# Designing a minibinder against a Devosia TfoX/Sxy family protein

Our target is a TfoX/Sxy family protein from unclassified Devosia.

Target sequence: MSMAMQELLDRLDAIIPPSLVYSRKKMFGGTALMVRGHMALWVGKEGNILVRVGKSGLETALQHEGTSLMEMTGRTMGGFVLVSGDVLEDEETLAFWLQTGLASVQILPPK

Starting binder sequence: SQQEEDLDAELELYVAIAEKEVKLFRKAGLLTPRERRVYRKIRRGYRIAKSLPKGSPRRREMRRKVDAFLDVFFELADEMKERVERQ

Modelled complex:
Amino acid sequence: MSMAMQELLDRLDAIIPPSLVYSRKKMFGGTALMVRGHMALWVGKEGNILVRVGKSGLETALQHEGTSLMEMTGRTMGGFVLVSGDVLEDEETLAFWLQTGLASVQILPPK
Amino acid sequence: SQQEEDLDAELELYVAIAEKEVKLFRKAGLLTPRERRVYRKIRRGYRIAKSLPKGSPRRREMRRKVDAFLDVFFELADEMKERVERQ
Repeated sequence: MSMAMQELLDRLDAIIPPSLVYSRKKMFGGTALMVRGHMALWVGKEGNILVRVGKSGLETALQHEGTSLMEMTGRTMGGFVLVSGDVLEDEETLAFWLQTGLASVQILPPK
Repeated sequence: SQQEEDLDAELELYVAIAEKEVKLFRKAGLLTPRERRVYRKIRRGYRIAKSLPKGSPRRREMRRKVDAFLDVFFELADEMKERVERQ
């Protein structure tokens, strides 16, 4: 686990609601925050994150500073945005994106 | 529906991640026969799921099956990465 990733995970742990049932899962070099079997947020080695925003939330999310589309294998992944580590130094911004990911998972059926 | 679209997007992301990992393992000469077999099941199941009507019981069932194969694949991939990192 990289220093940037560990620091960000520690910061997230400090603001996750204590009543939330969640787990961590390693995936593609980072760590995903799993809620009821769904990825709410993923923390990368570079200190960036991938956030579930839902397909309906994508356009609005991309208006925020430091966001970009998730592209993989030449395809754009709907329903998620990447958020740069630069903007995540701000605690209100980190809390906003965590809340966004958690809220997006709440409307899904448990796995 | 919105829920079905979000579940499909989640599956698409996981399949894309698995595809990227398979390409990396193959390039490094690390792709095992079991990883290859599990990935083939993922690809086949995903193509079948995409061919089925959105919201249909069969599509939901196929999505669930692909999710299970993805869990197996990512466990195998994590074990491989840990082994390489140790030695």

Every structure and every statement about binding here comes from computational prediction, not from measurement.

## 1. Q3E

We begin with the starting design as our template, the best design so far. In its helix 1, Q3 hydrogen-bonds to the backbone of target I107 and rests against target P109. Let's make it glutamate.

Predicted affinity is about the same, so we keep the template. The P109 contact survives, and binder Q2 now touches target I107, but the hydrogen bond is gone. That bond probably contributes little.

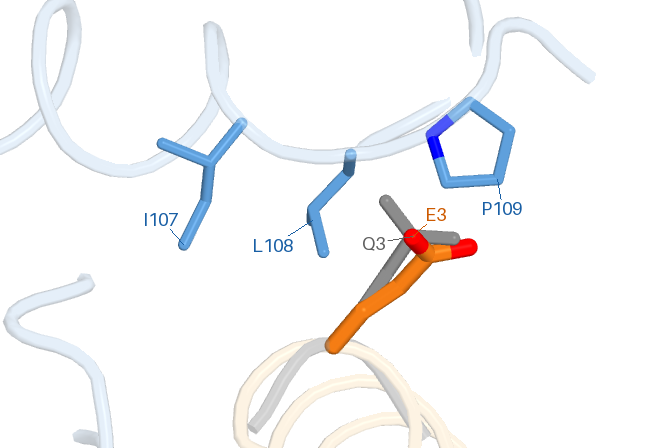
Q3E beside target I107, L108 and P109, with the old side chain gray, the new one orange and target residues blue. Dashes in these pictures mark polar contacts in a single prediction; some don't hold up in repeat predictions, and the text doesn't count them.

## 2. D6N/L13V

Now take two mutations in helix 1. Binder D6 hydrogen-bonds to the backbone of target K55, while L13 lies against target M77 and F80.

Predicted affinity decreases sharply. N6 trades its hydrogen bond for contact with target L108. V13 keeps its partners, but binder E12 and A16 lose target M77, and binder E10 loses its salt bridge to target K111. The helix may sit differently, through either mutation.

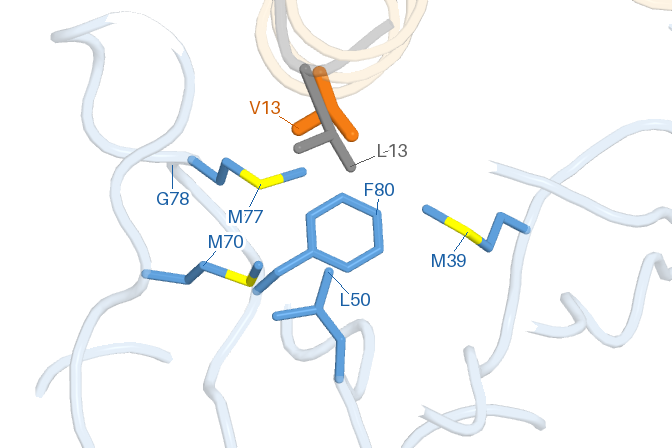
L13V among target M39, L50, M77 and F80.

## 3. L13N

What if we change only L13, replacing the leucine against target M77 and F80 with asparagine?

This is computed to be unfavorable. N13 keeps M77 and hydrogen-bonds to the backbone of target G78, but loses F80. Despite new contacts elsewhere, binder E12 and A16 again lose target M77. A polar group seems a poor substitute for hydrocarbon in this greasy patch.

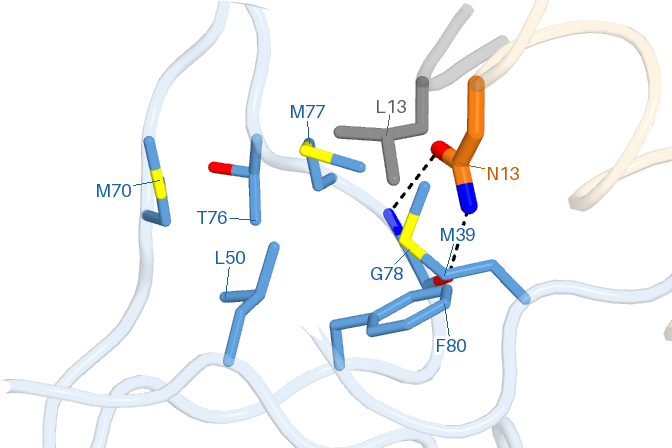
L13N with target M77, G78 and F80.

## 4. E10M/K81Q

Binder E10, in helix 1, hydrogen-bonds to target H38 and forms salt bridges with target R52 and K111. K81, in helix 3, only grazes target F28 and G29.

We see a large decrease in predicted affinity. M10 lies against target H38, M39, R52 and F80 without those polar bonds, and binder D6 swaps its bond to target K55 for a salt bridge to R52. Q81 stays peripheral. The lost polar network is the likelier cause, though we haven't isolated it.

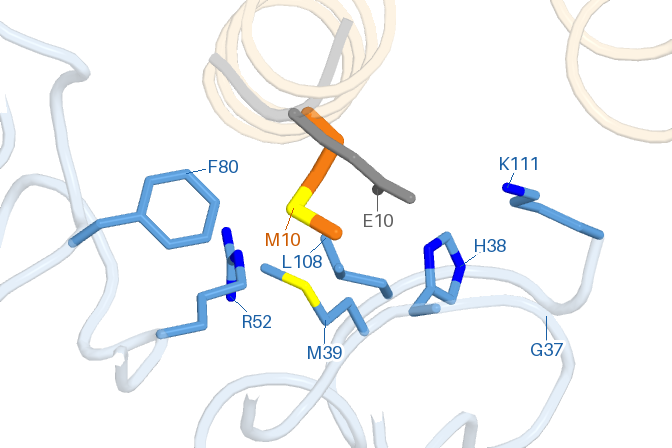
E10M near target H38, M39, R52, F80 and K111.

## 5. L13A/E21K

Here we trim binder L13, the partner of target M77 and F80, to alanine. Further along helix 1, we reverse the charge of E21, which brushes target F28.

The pair is computed to be strongly unfavorable. The prediction cannot place the binder reliably, so we have no contacts to inspect. Removing most of leucine's hydrophobic surface is a plausible cause, but E21K may contribute.

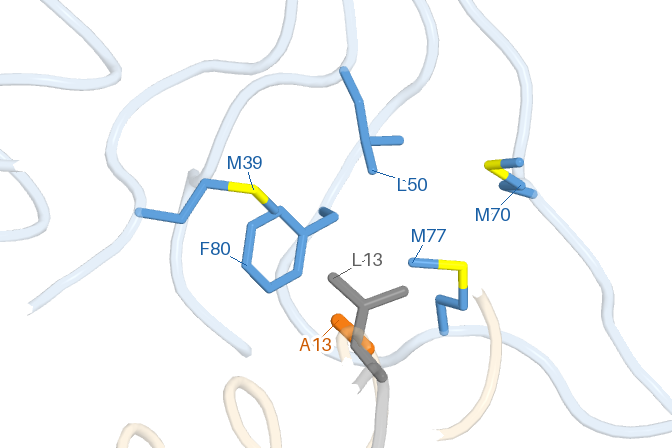
L13A with target M39, L50, M70, M77 and F80.

## 6. A16D

Binder A16, in helix 1, sets its methyl group against target M72 and M77. This variant puts aspartate there.

Predicted affinity decreases steeply. D16 gains a salt bridge with target R75 but gives up both methionines. Apparently the ion pair cannot pay for placing a larger, charged group in a snug nonpolar spot.

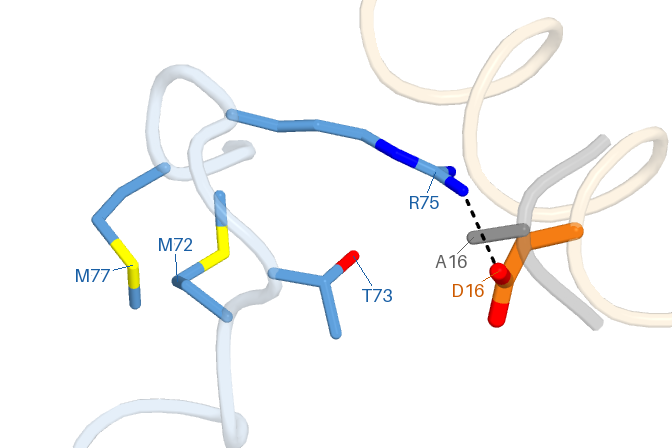
A16D beside target M72, T73, R75 and M77.

## 7. A68R/D78S

Let's move to helix 3. Binder A68 has no consistent contact with the target, and D78 only just reaches target K26.

Predicted affinity increases, and this variant becomes our template. The contacts don't tell us why: R68 finds no steady partner, and S78 still only skims K26. We carry both mutations forward without knowing which one matters.

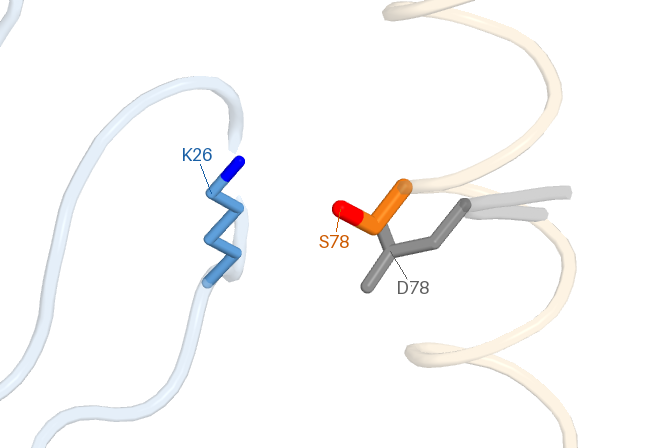
D78S next to target K26.

## 8. K54P

Binder K54 sits in a loop, with no lasting target contact. We replace it with proline, which restricts the backbone.

Predicted affinity is essentially unchanged, and the template stays. P54 makes no steady contact either, so the loop seems to tolerate proline without consequence for the interface.

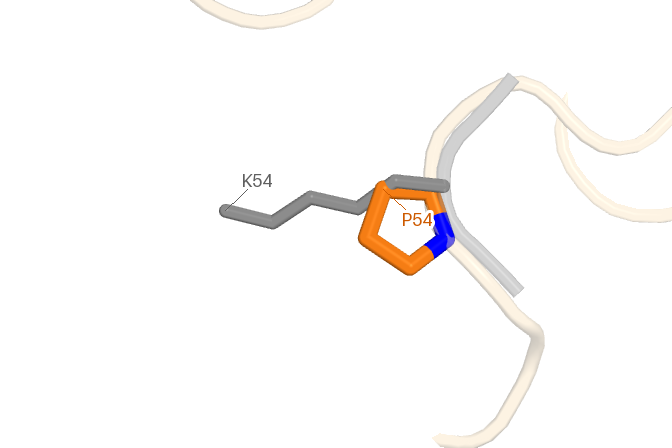
K54P, with no target residue near enough to draw.

## 9. A9L/E12Y

Back in helix 1, we enlarge two side chains. A9 touches target K55, while E12 forms a salt bridge with target R75 and leans on target M77.

The pair is computed to be neutral, so we leave it behind. L9 adds contact with target G78. Y12 lies against R75 and M77 and hydrogen-bonds to the arginine. These additions may simply balance the lost salt bridge, or neither may matter much.

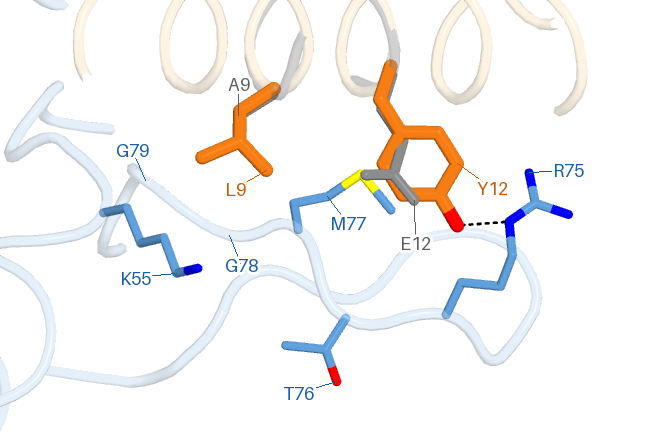
A9L/E12Y with target K55, R75, M77 and G78.

## 10. E12R/E82Y

This variant changes two salt-bridging glutamates: E12 in helix 1, paired with target R75, and E82 in helix 3, paired with target K26.

Predicted affinity hardly moves, and we keep the template. R12 brings a like charge near R75, yet contacts it and target M77, and hydrogen-bonds to the backbone of target T76. Y82 scarcely reaches K26, while binder F74 picks up target K25. Both salt bridges look replaceable.

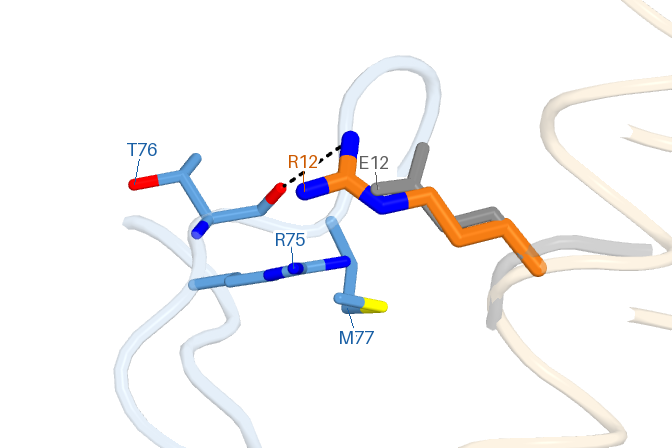
E12R near target R75, T76 and M77.

## 11. E10Q/K20F

We return to binder E10, which bonds with target H38, R52 and K111, and make it glutamine. K20, a helix 1 neighbor of target M72, becomes phenylalanine.

There is no clear change in predicted affinity, so neither mutation is kept. Q10 loses the salt bridges but hydrogen-bonds to H38 and R52, and F20 adds target F28. Recall methionine at position 10: hydrogen bonding may matter more than charge here, although F20 could be masking a loss.

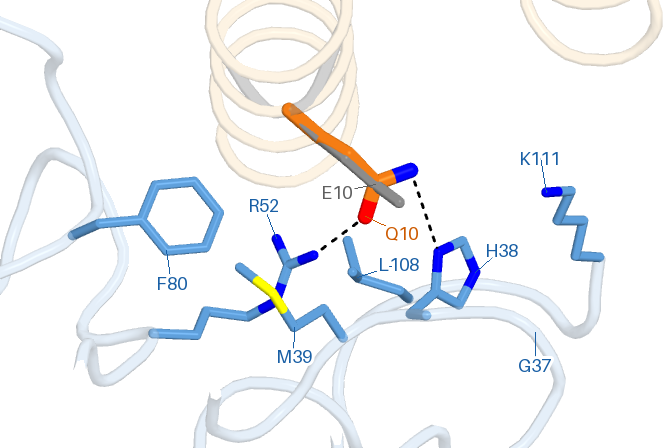
E10Q facing target H38, R52 and K111.

## 12. A16Y/K50L

Now binder A16, against target M72 and M77, becomes tyrosine. We also change K50 in helix 2, whose positive charge lies near target R75.

The combination is computed to be unfavorable. Y16 keeps both methionines, adds target M70 and hydrogen-bonds to the backbone of target E71. However, binder I17 and K20 lose target M72, and binder E19 loses target T73. Binder L50 has no steady partner. The ring may crowd its neighbors off the surface, though we can't exclude an effect of K50L.

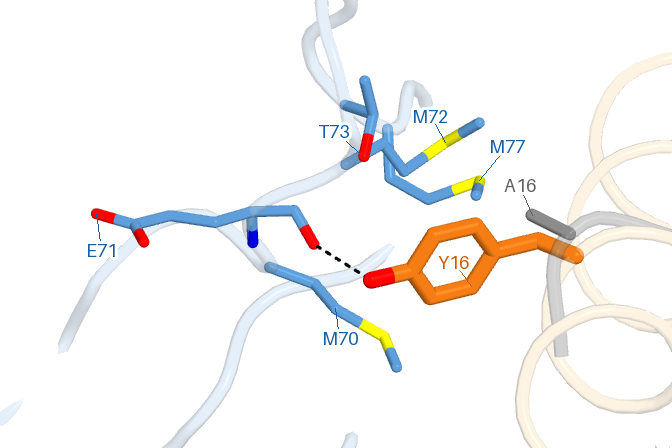
A16Y among target M70, E71, M72, T73 and M77.

## 13. D67V

In helix 3, binder D67 makes a salt bridge with target K111. What happens with valine?

Predicted affinity decreases. V67 has only glancing contact with the lysine and cannot pair with its charge. Since this mutation comes alone, it suggests that this particular salt bridge is useful.

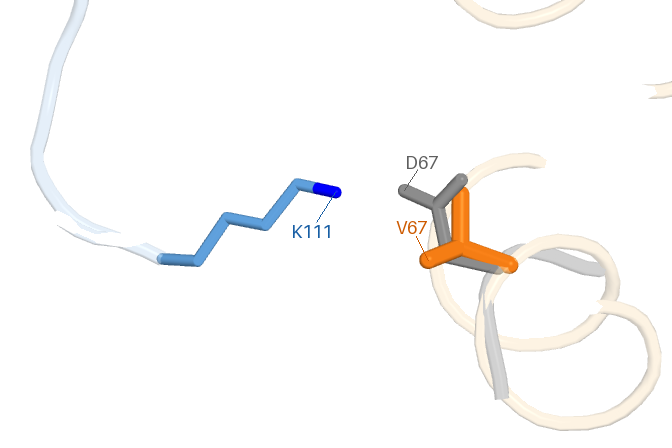
D67V beside target K111.

## 14. L13V/K81M

In our current template, L13 contacts target M70, M77 and F80. We pair valine there with methionine at binder K81, which skims target F28 and G29.

The result is a decrease in predicted affinity. V13 keeps the same partners, M81 has no steady contact, and binder Y14 gains target M39. That offers no obvious explanation. Shorter, beta-branched valine may fill the space or support the helix less well, but K81M could also contribute.

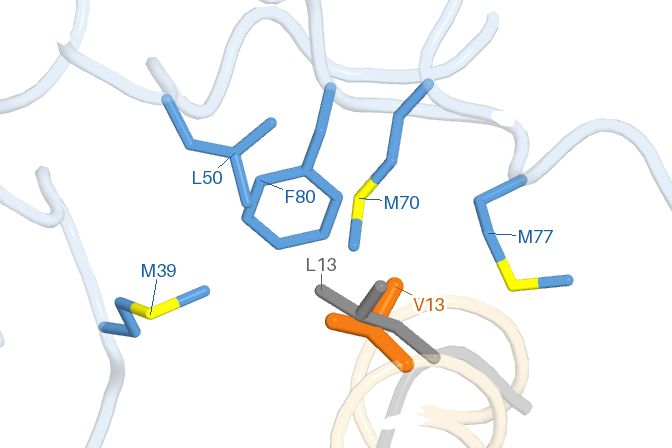
L13V against target M70, M77 and F80.

## 15. I17F

One turn along helix 1, binder I17 touches target F28 and M72. We give it an aromatic ring.

This is computed to be favorable, and I17F joins the template. F17 retains both partners and also reaches target M27 and W42, while binder L13 and Y14 gain target M39. The larger, flat side chain probably fills this aromatic, methionine-rich surface more completely.

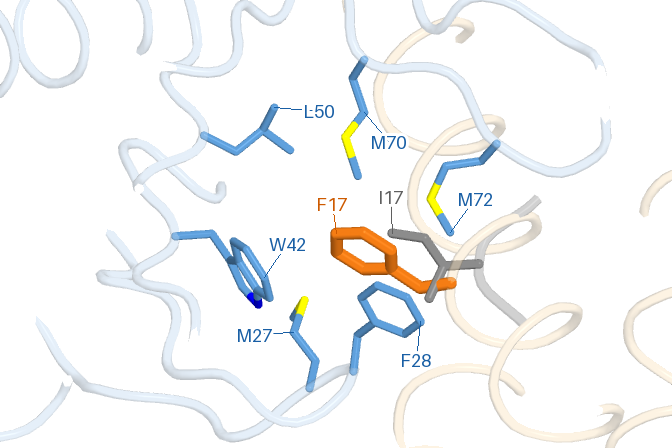
I17F among target M27, F28, W42 and M72.

## 16. E82D

Binder E82 reaches from helix 3 to form its salt bridge with target K26. Aspartate keeps the charge on a shorter arm.

Predicted affinity holds about level, and the template stands. D82 loses the bridge and hardly contacts K26. As with tyrosine here, that pairing appears dispensable.

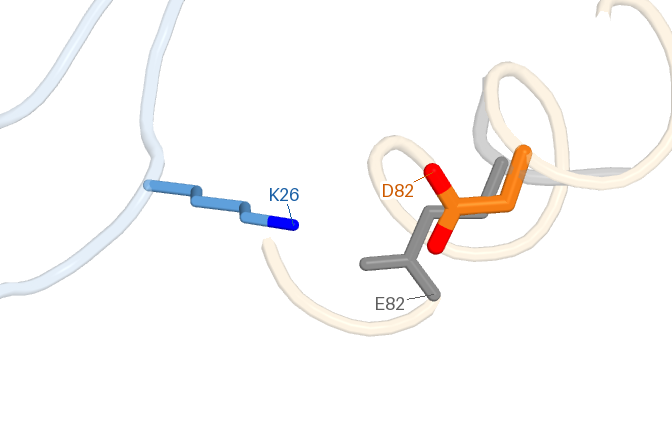
E82D next to target K26.

## 17. A49V/E85D

Next we change A49 in helix 2, which has no regular target partner, and E85 in helix 3, which brushes target M1.

Together they are computed to make little difference, so we keep neither. Neither new residue contacts the target steadily, and both probably lie too far from the main interface to matter.

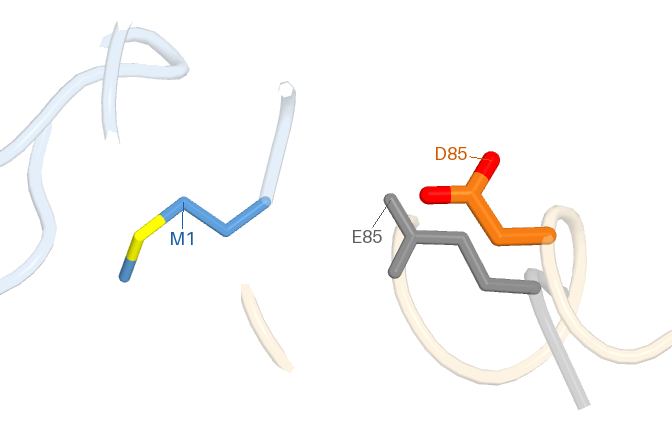
E85D with target M1.

## 18. E12D

Here we shorten binder E12, which pairs with target R75 and rests on target M77.

Predicted affinity stays much the same, and the template is retained. D12 loses the salt bridge and only grazes M77. With no second mutation to compensate, we have cleaner evidence that these contacts add little.

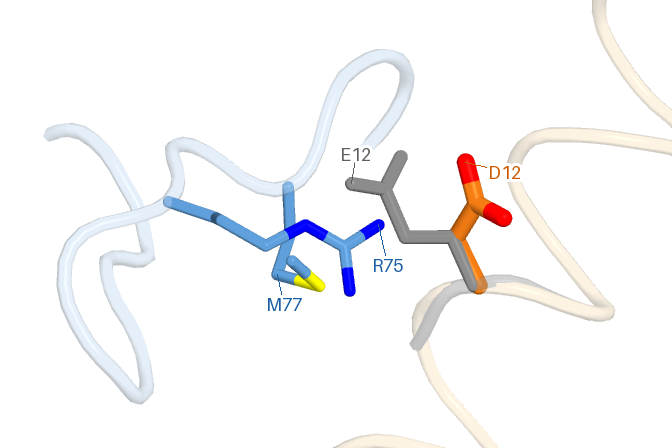
E12D near target R75 and M77.

## What this target wants from a binder

Our best design carries I17F/A68R/D78S. Its interface is confidently modelled, and its predicted affinity is far above that of the starting design.

Best binder sequence: SQQEEDLDAELELYVAFAEKEVKLFRKAGLLTPRERRVYRKIRRGYRIAKSLPKGSPRRREMRRKVDRFLDVFFELASEMKERVERQ

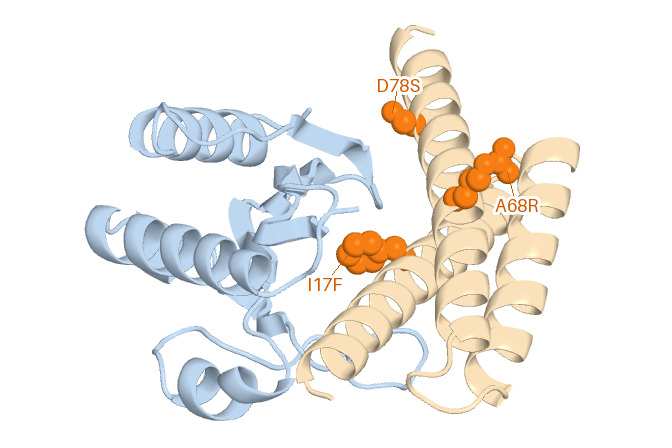
The whole complex, with the target pale blue, the binder pale orange and the I17F/A68R/D78S side chains as orange spheres.

So what should we take away? The predictions favor a hydrophobic face on binder helix 1, with each side chain sized to its place. That means leucine at 13 against target M39, L50, M77 and F80, a small alanine at 16 against target M72 and M77, and phenylalanine at 17 against target M27, F28, W42 and M72.

Beside that face, they favor a hydrogen-bonding residue at binder position 10 for target H38 and R52: glutamate, or perhaps glutamine, which we saw only with K20F. In helix 3, they favor aspartate at 67 for target K111, and the A68R/D78S pair for reasons that remain unclear. Binder positions 3, 12 and 82 appear tolerant, despite their polar contacts.

The predictions argue against smaller or polar residues at 13, aspartate and probably bulky residues at 16, and nonpolar replacements at 67 and probably 10. A new hydrogen bond or salt bridge is not expected to help if it costs the central hydrophobic packing.